Engineer: The target is a STAS domain-containing protein from Methanocalculus, possibly just one domain of it: MLEIETGMEEDIGIIRPSGRLDAASFTLLDAAFERLIGEGLRIIILDAGELLYTSSSGLRVLLSAQKRLKQTGGELRIAALRPEIDAVFTMTGLTSVFTIRESVSEALSG

The starting binder is a nanobody, numbered sequentially along its chain: DVQLQESGGGLVQAGGSLRLSCAASGSIDSLDVVGWWRQAPGKEREFVARILIGIDTFLADSVKGRFTISIDSAENTLALQMNRLKPEDTAVYYCFALQGKLYWGQGTQVTVSS

A model of the two together, with the target as the first chain:
């Protein structure tokens, strides 16, 4: 089960997934990214504080969103990864791929 | 649980090549991520390469251009082709897989003599 909340702080989009990002749910997150990017937002923060699990389908959404944002001169920032998910990113070599911050506050500053 | 077993390590002269294999207990194509880490004596573990299944590959800068990571679906193995080996590549190489949890193999020794 995945639920998605979206918001904005000034010109920065914030997407907060809650629950499991997997093959059954990844399209929800993909649609949220498509909508915010389509609205012209160039910087988007993924607030991962309630993200409990991710599969390769979920990682694909993040990679795709980052690519789309880079094409507009923007970027994706990932914030507040739970320790178990952070370990997955570290051990699988994804920390060099994404901009990762410890908190949403830090991600808002750049 | 996923069981992983590395093979193909050994002694090789600098400039030589080795091919490591990692056999998995279940279908590799059903996993989320597979890859390799290495650990030289007295040093911390170092990321080498990974495959996001069905998505892309990534290699560490220290091995980019010399190593290739691939999946042999017919043999159900993950491979690491290591070319132009250097003494600093000497390490125990560990296969890993992600599916819900991280799983590790026992490691295979690679020794590159100068």
């Amino acid at each position: 089960m995945l639920e998605i909340e979206t918001g904005m702080e000034e010109d920065i989009g914030i997407i907060r997934p809650s629950g499991r990002l997997d093959a059954a749910s990844f399209t929800l997150l993909d649609a949220a990214f498509e909508r915010l990017i389509g609205e012209g937002l160039r910087i988007i923060i993924l607030d991962a504080g309630e993200l409990l699990y991710t599969s390769s389908s979920g990682l694909r959404v993040l990679l795709s969103a980052q690519k789309r944002l880079k094409q507009t001169g923007g970027e994706l920032r990932i914030a507040a990864l739970r320790p178990e998910i952070d370990a997955v990113f570290t051990m699988t070599g994804l920390t060099s791929v994404f901009t990762i911050r410890e908190s949403v506050s830090e991600a808002l500053s750049g | 649980d996923v069981q992983l077993q590395e093979s193909g390590g050994g002694l090789v002269q600098a400039g030589g090549s080795l091919r490591l294999s990692c056999a998995a207990s279940g279908s590799i194509d059903s996993l989320d991520v597979v890859g390799w880490w290495r650990q030289a004596p007295g040093k911390e573990r170092e990321f080498v390469a990974r495959i996001l299944i069905g998505i892309d590959t990534f290699l560490a800068d220290s091995v980019k251009g010399r190593f290739t990571i691939s999946i042999d679906s017919a043999e159900n193995t993950l491979a690491l082709q290591m070319n132009r080996l250097k003494p600093e590549d000497t390490a125990v190489y560990y296969c890993f897989a992600l599916q819900g949890k991280l799983y590790w193999g026992q490691g295979t020794q690679v020794t590159v003599s100068s």

How does it sit?

Analyst: In CDR1, D32 meets target S55 and S56, and in CDR2, I55 rests on target R60. The nanobody's V33, R50 and F96 gather around target T92, with F47 on G93. Its W37, L102 and W104 surround target M91, and L98 touches V88. Every structure and outcome here is computed, and none is measured.

Engineer: Binder D32 hydrogen-bonds to the target's S56 backbone, I53 grazes S56, and I55 lies against R60. Is D32Q/I53S/I55Q likely to strengthen binding?

Analyst: No, it probably weakens it greatly. No reliable pose emerges, so the contacts cannot single out a cause.

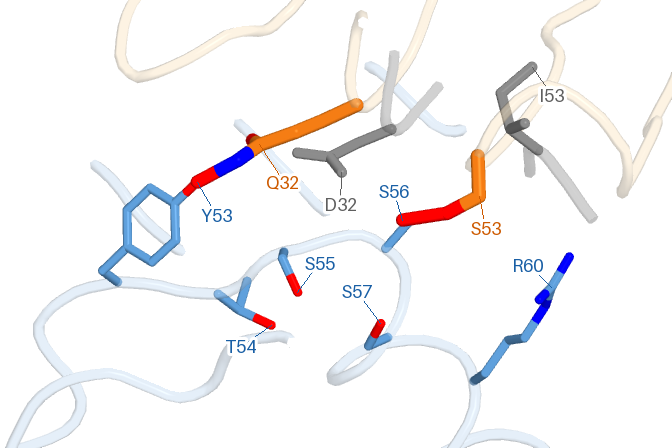
D32Q and I53S near target S55, S56 and R60, with old side chains gray, new ones orange and target residues blue. These views use one predicted model apiece and draw its polar contacts as dashes; the description keeps to bonds found in a majority of the models.

Engineer: L52 only brushes target L59, L63 and L94, F58 brushes G93 and S96, and L102 touches M91. Does L52I/F58L/L102F reduce predicted binding?

Analyst: No, it increases it, and this becomes the working design. I52 settles against target S56 and L59, L58 against G93, and F102 across A87, V88 and M91, though binder F96 leaves T92. Closer nonpolar packing may explain the gain, but no single change can take the credit.

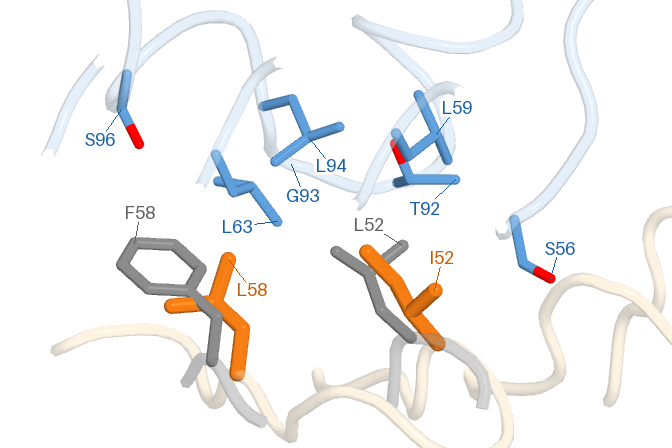
L52I and F58L near target S56, L59 and G93.

Engineer: G100, in CDR3, hardly reaches target Y53. Would you keep G100E or drop it?

Analyst: Either way; predicted binding hardly shifts, so G100 stays. The glutamate forms a salt bridge with target R20 and leans on Y53, but the cost of shedding water may offset that.

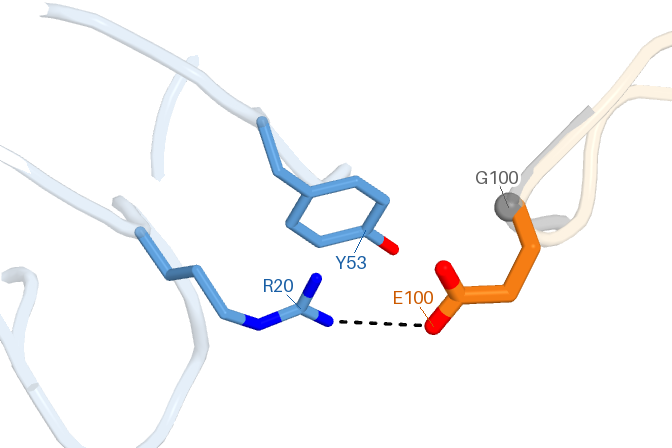
G100E beside target R20 and Y53.

Engineer: L98 rests on target V88. Is L98F likely to strengthen binding?

Analyst: No, it is probably neutral and is not adopted. The ring touches the same valine and finds no new partner.

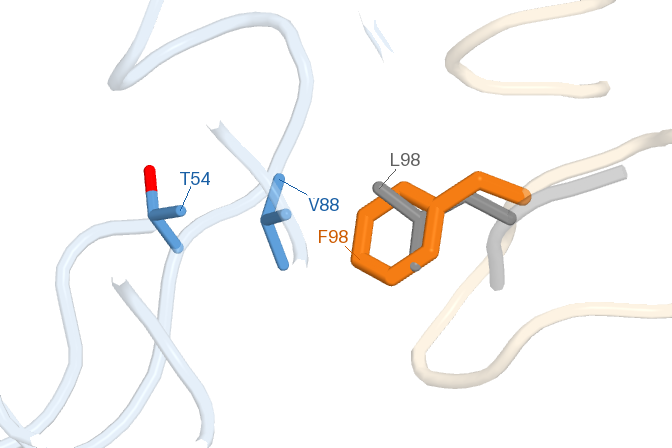
L98F beside target T54 and V88.

Engineer: With L98 still on target V88 and G100 skimming Y53, does L98Y/G100E reduce predicted binding?

Analyst: No, it increases it, and both join the working design. Y98 keeps V88 and hydrogen-bonds to the target's T54 backbone, while E100 pairs with R20 and touches Y53. Neither phenylalanine nor glutamate helps alone, so the tyrosine hydroxyl may matter, by itself or together with E100.

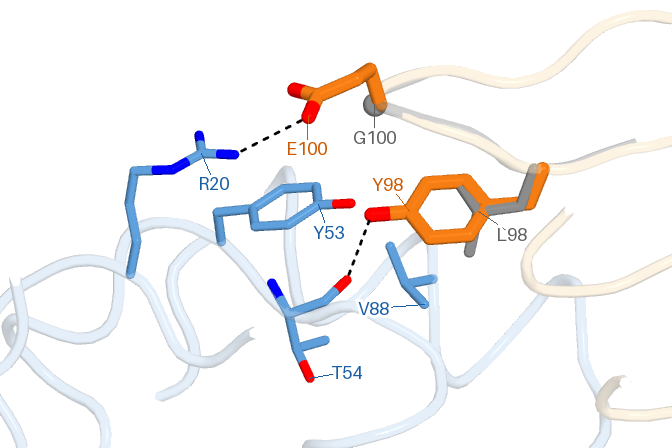
L98Y and G100E near target R20, Y53, T54 and V88.

Engineer: Y98 now holds target T54 and V88, and E100 holds R20 and Y53. Would you keep Y98W/E100G?

Analyst: Drop it; predicted binding suffers. Tryptophan covers target T54, S55 and V88, but the hydrogen bond and salt bridge disappear. Broader packing apparently cannot replace them.

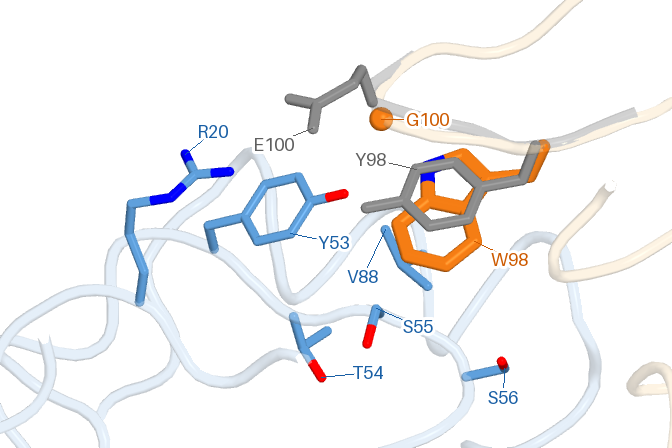
Y98W and E100G near target R20, T54, S55 and V88.

Engineer: G54's backbone hydrogen-bonds to target R60, L58 touches G93, and F96 grazes M91. Is G54L/L58I/F96M likely to strengthen binding?

Analyst: No, it probably weakens it sharply. L54 and I58 make no lasting contact, M96 still only grazes M91, and binder F47 loses target T92 and G93. That edge of the interface seems to loosen.

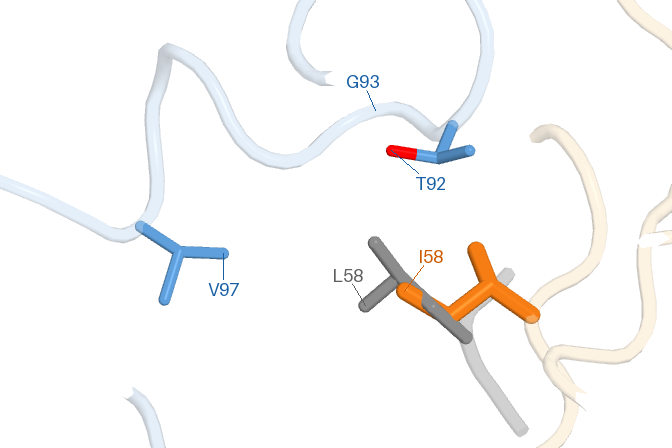
L58I near target T92, G93 and V97.

Engineer: G54 has that bond to target R60, and F102 covers V88 and M91. Does G54S/F102Y reduce predicted binding?

Analyst: Yes, greatly. Yet S54 keeps the bond, and Y102 keeps the packing while adding hydrogen bonds to the target's A87 and V88 backbone. The contacts do not explain this loss.

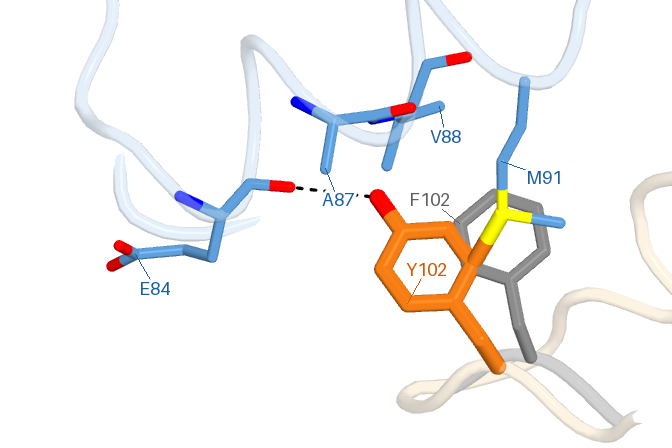
F102Y near target A87, V88 and M91.

Engineer: F96 is barely against target M91, while E100 engages R20 and Y53. Keep or drop F96N/E100A?

Analyst: Drop it; computed binding suffers. N96 remains marginal, alanine cannot form the salt bridge, and binder F47 slips off target T92. The lost charge pair may contribute, as may losing the ring at 96.

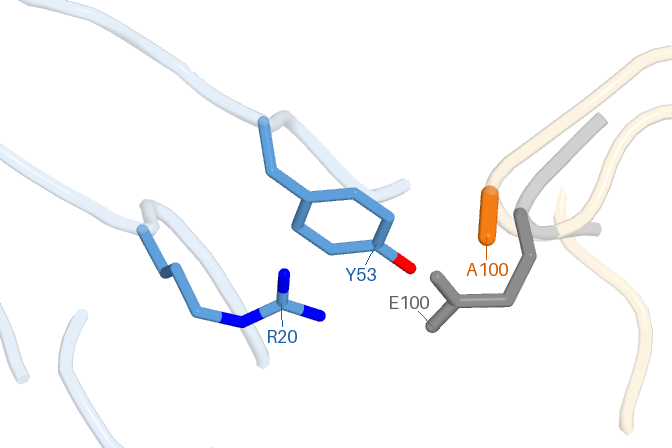
E100A beside target R20 and Y53.

Engineer: D32 hydrogen-bonds to target Y53 and S56, and F102 spans V88 and M91. Is D32V/F102L likely to strengthen binding?

Analyst: No, it probably weakens it severely. V32 touches target S56 and L59, but its side chain cannot hydrogen-bond. L102 retains only M91, and E100 loses R20 and Y53. Binder F96 regains T92, suggesting a shifted pose.

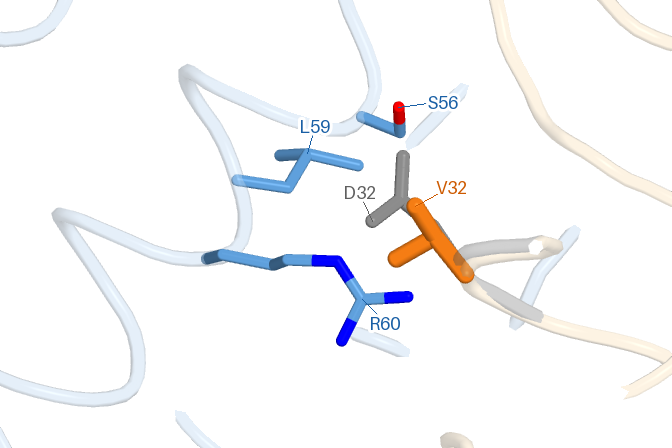
D32V near target S56, L59 and R60, with the old binder laid onto the new pose.

Engineer: R50 hydrogen-bonds to the target's T92 backbone, D56 skims L63, and L58 sits on G93. Does R50K/D56K/L58F reduce predicted binding?

Analyst: Yes, drastically, and the pose becomes uncertain. Lysine lacks arginine's broad hydrogen-bonding head, and D56K reverses a charge, but either explanation is a guess.

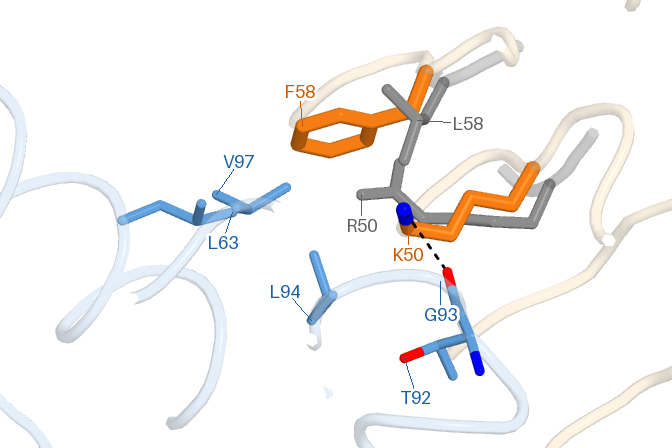
R50K and L58F near target T92, G93 and L94.

Engineer: V33 touches target T92, I55 touches S56 and R60, and Y98 holds T54 and V88. Would you keep V33Q/I55V/Y98H?

Analyst: Either way; predicted binding is about level, so the working design stands. Q33 hydrogen-bonds to target T92 and reaches L59, V55 keeps only R60, and H98 only V88. Binder F96 and F102 also meet T92, so gains and losses may cancel.

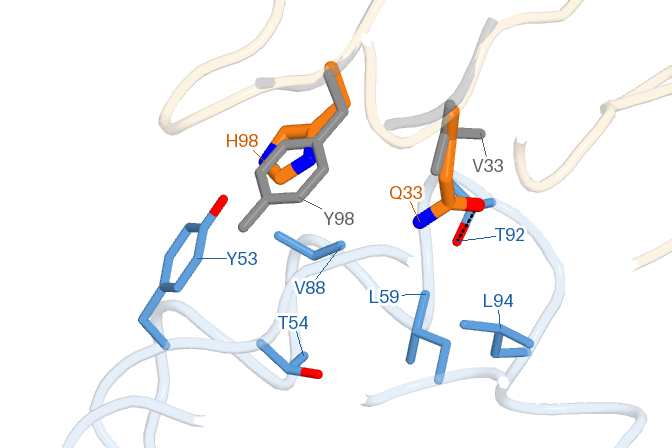
V33Q and Y98H near target T54, L59, V88 and T92.

Engineer: Again I55 lies on target S56 and R60, and Y98 bonds to T54. Is I55R/Y98F likely to strengthen binding?

Analyst: No, it probably weakens it greatly, with no dependable pose. Arginine might repel target R60, and phenylalanine lacks the hydroxyl, but their effects cannot be separated.

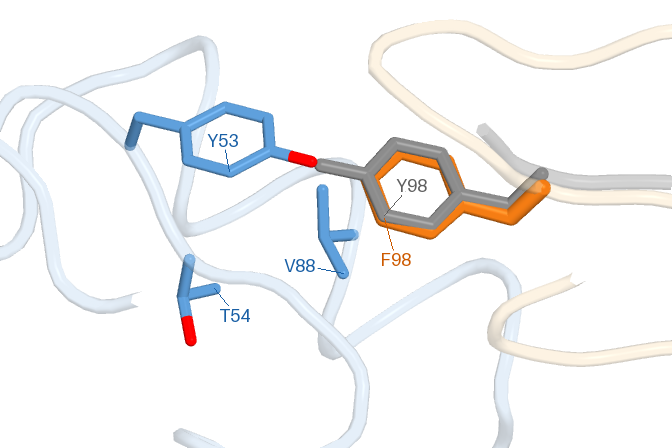
Y98F near target Y53, T54 and V88.

Engineer: G54 and I55 both contact target R60, and I55 also meets S56. Does G54Y/I55E reduce predicted binding?

Analyst: No, it holds, and the working design stays. Y54 only brushes R60 and E55 finds no stable partner. However, binder I53's backbone takes over the R60 bond and F102 gains target T92, which may compensate. Glycine at 54 therefore seems dispensable in this combination.

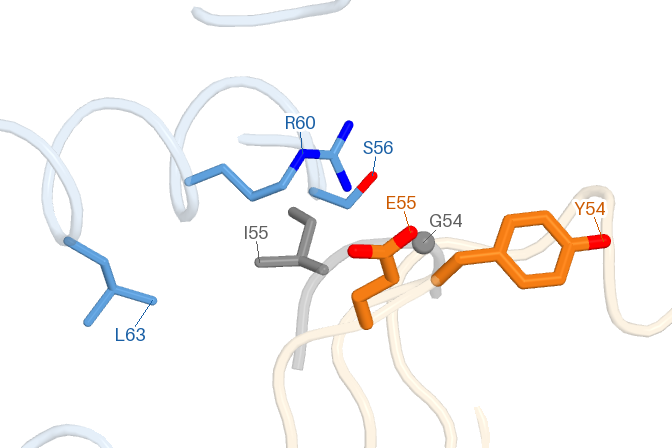
G54Y and I55E near target S56, R60 and L63.

Engineer: I52 sits against target S56 and L59, D56 skims L63, and F102 covers V88 and M91. Keep or drop I52E/D56E/F102Q?

Analyst: Drop it; predicted binding suffers badly. E52 bonds to target S56 and pairs with R60 but leaves L59, E56 has no steady partner, and Q102 keeps only M91. Binder G54, I55 and L58 lose contacts too. New polar bonds seem a poor trade for nonpolar packing here.

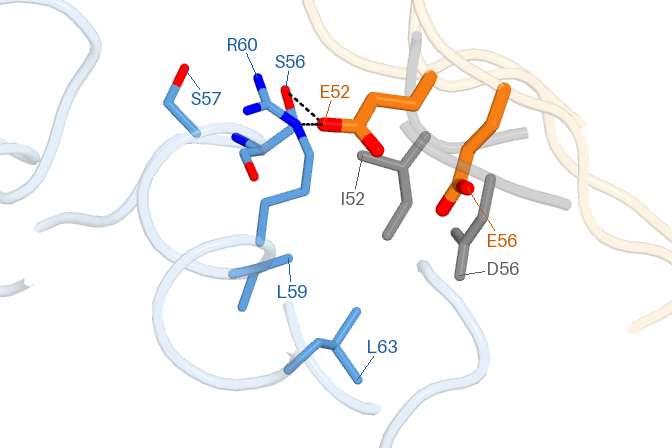
I52E and D56E near target S56, L59, R60 and L63.

Engineer: R50 grips target T92, and I52 touches S56 and L59. Is R50S/I52D likely to strengthen binding?

Analyst: No, it probably weakens it sharply. S50 bonds to the T92 backbone but loses the packing, D52 makes no lasting contact, and G54 releases target R60. Binder L58 gains L94 and V97, apparently too little. As with glutamate, a charge at 52 may suit target L59 poorly.

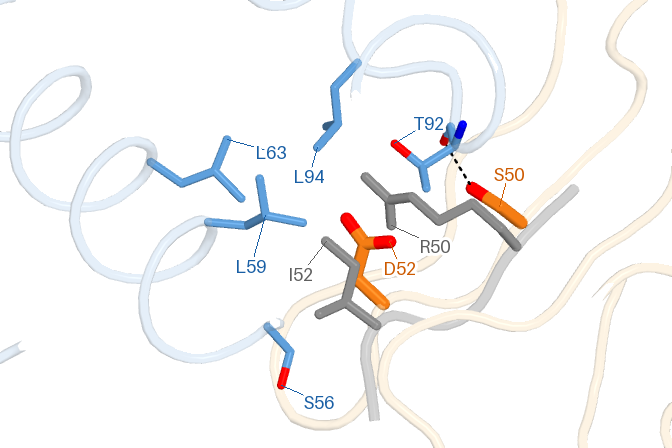
R50S and I52D near target S56, L59 and T92.

Engineer: I55 rests on target S56 and R60. Does I55V alone reduce predicted binding?

Analyst: No, it increases it, and V55 enters the working design. Valine stays on R60 but leaves S56, and G54's bond to R60 disappears. The gain belongs to this change, although the contacts do not explain it.

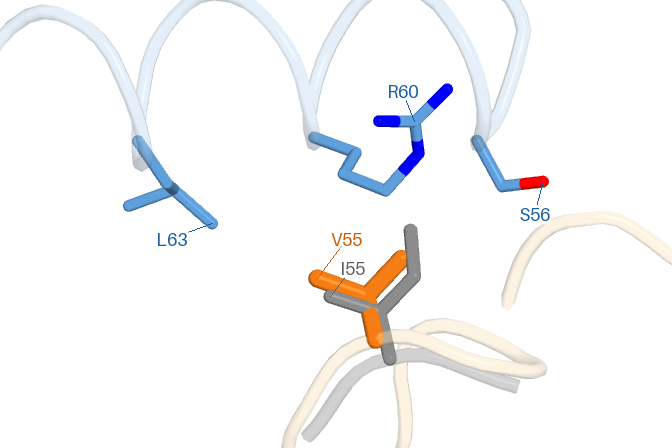
I55V near target S56, R60 and L63.

Engineer: V33 meets target T92, Y98 holds T54 and V88, and E100 holds R20 and Y53. Would you keep V33T/Y98F/E100G?

Analyst: Drop it; predicted binding suffers heavily. T33 and F98 keep T92 and V88, but the T54 bond and R20 salt bridge vanish, as does D32's bond to the target's S56 backbone. Losing several polar anchors together is a plausible cause.

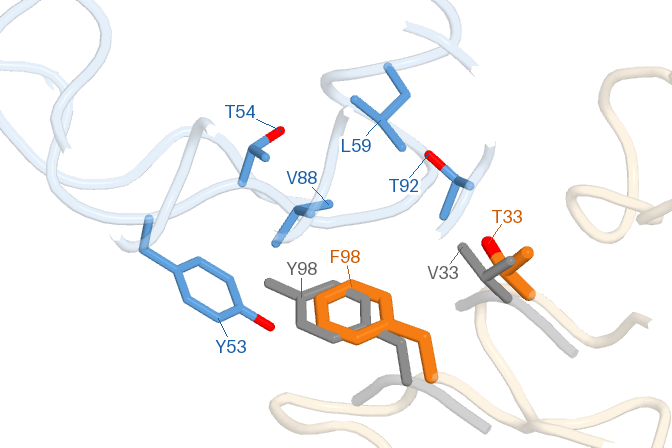
V33T and Y98F near target T54, V88 and T92.

Engineer: Which design is best overall?

Analyst: The one carrying L52I/I55V/F58L/L98Y/G100E/L102F, which is predicted to bind far better than the start, with a confidently modelled interface: DVQLQESGGGLVQAGGSLRLSCAASGSIDSLDVVGWWRQAPGKEREFVARIIIGVDTLLADSVKGRFTISIDSAENTLALQMNRLKPEDTAVYYCFAYQEKFYWGQGTQVTVSS

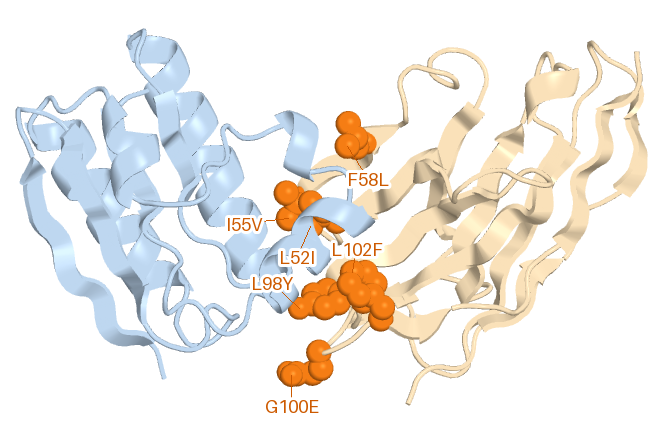
The final complex, with the target pale blue, the binder pale orange and side chains that differ from the start as orange spheres.

Engineer: What does this target want from a binder?

Analyst: The predictions favor aromatic side chains around target M91, supplied by W37, F102 and W104, with F102 also covering V88. Around target T92 and G93 they favor V33, F47 and L58 for packing, plus R50 for a backbone hydrogen bond. In CDR2 they favor compact, branched nonpolar residues: I52 against target S56 and L59, and V55 against R60.

The favored polar anchors are D32 for target Y53 and S56, Y98 for the T54 backbone, and E100 for R20, the last two best retained together.

They argue against acids at 52, arginine at 55, replacing D32, R50 or F102, and stripping both polar groups from 98 and 100, though those warnings all come from combined changes. Extra contacts alone do not guarantee better predicted binding.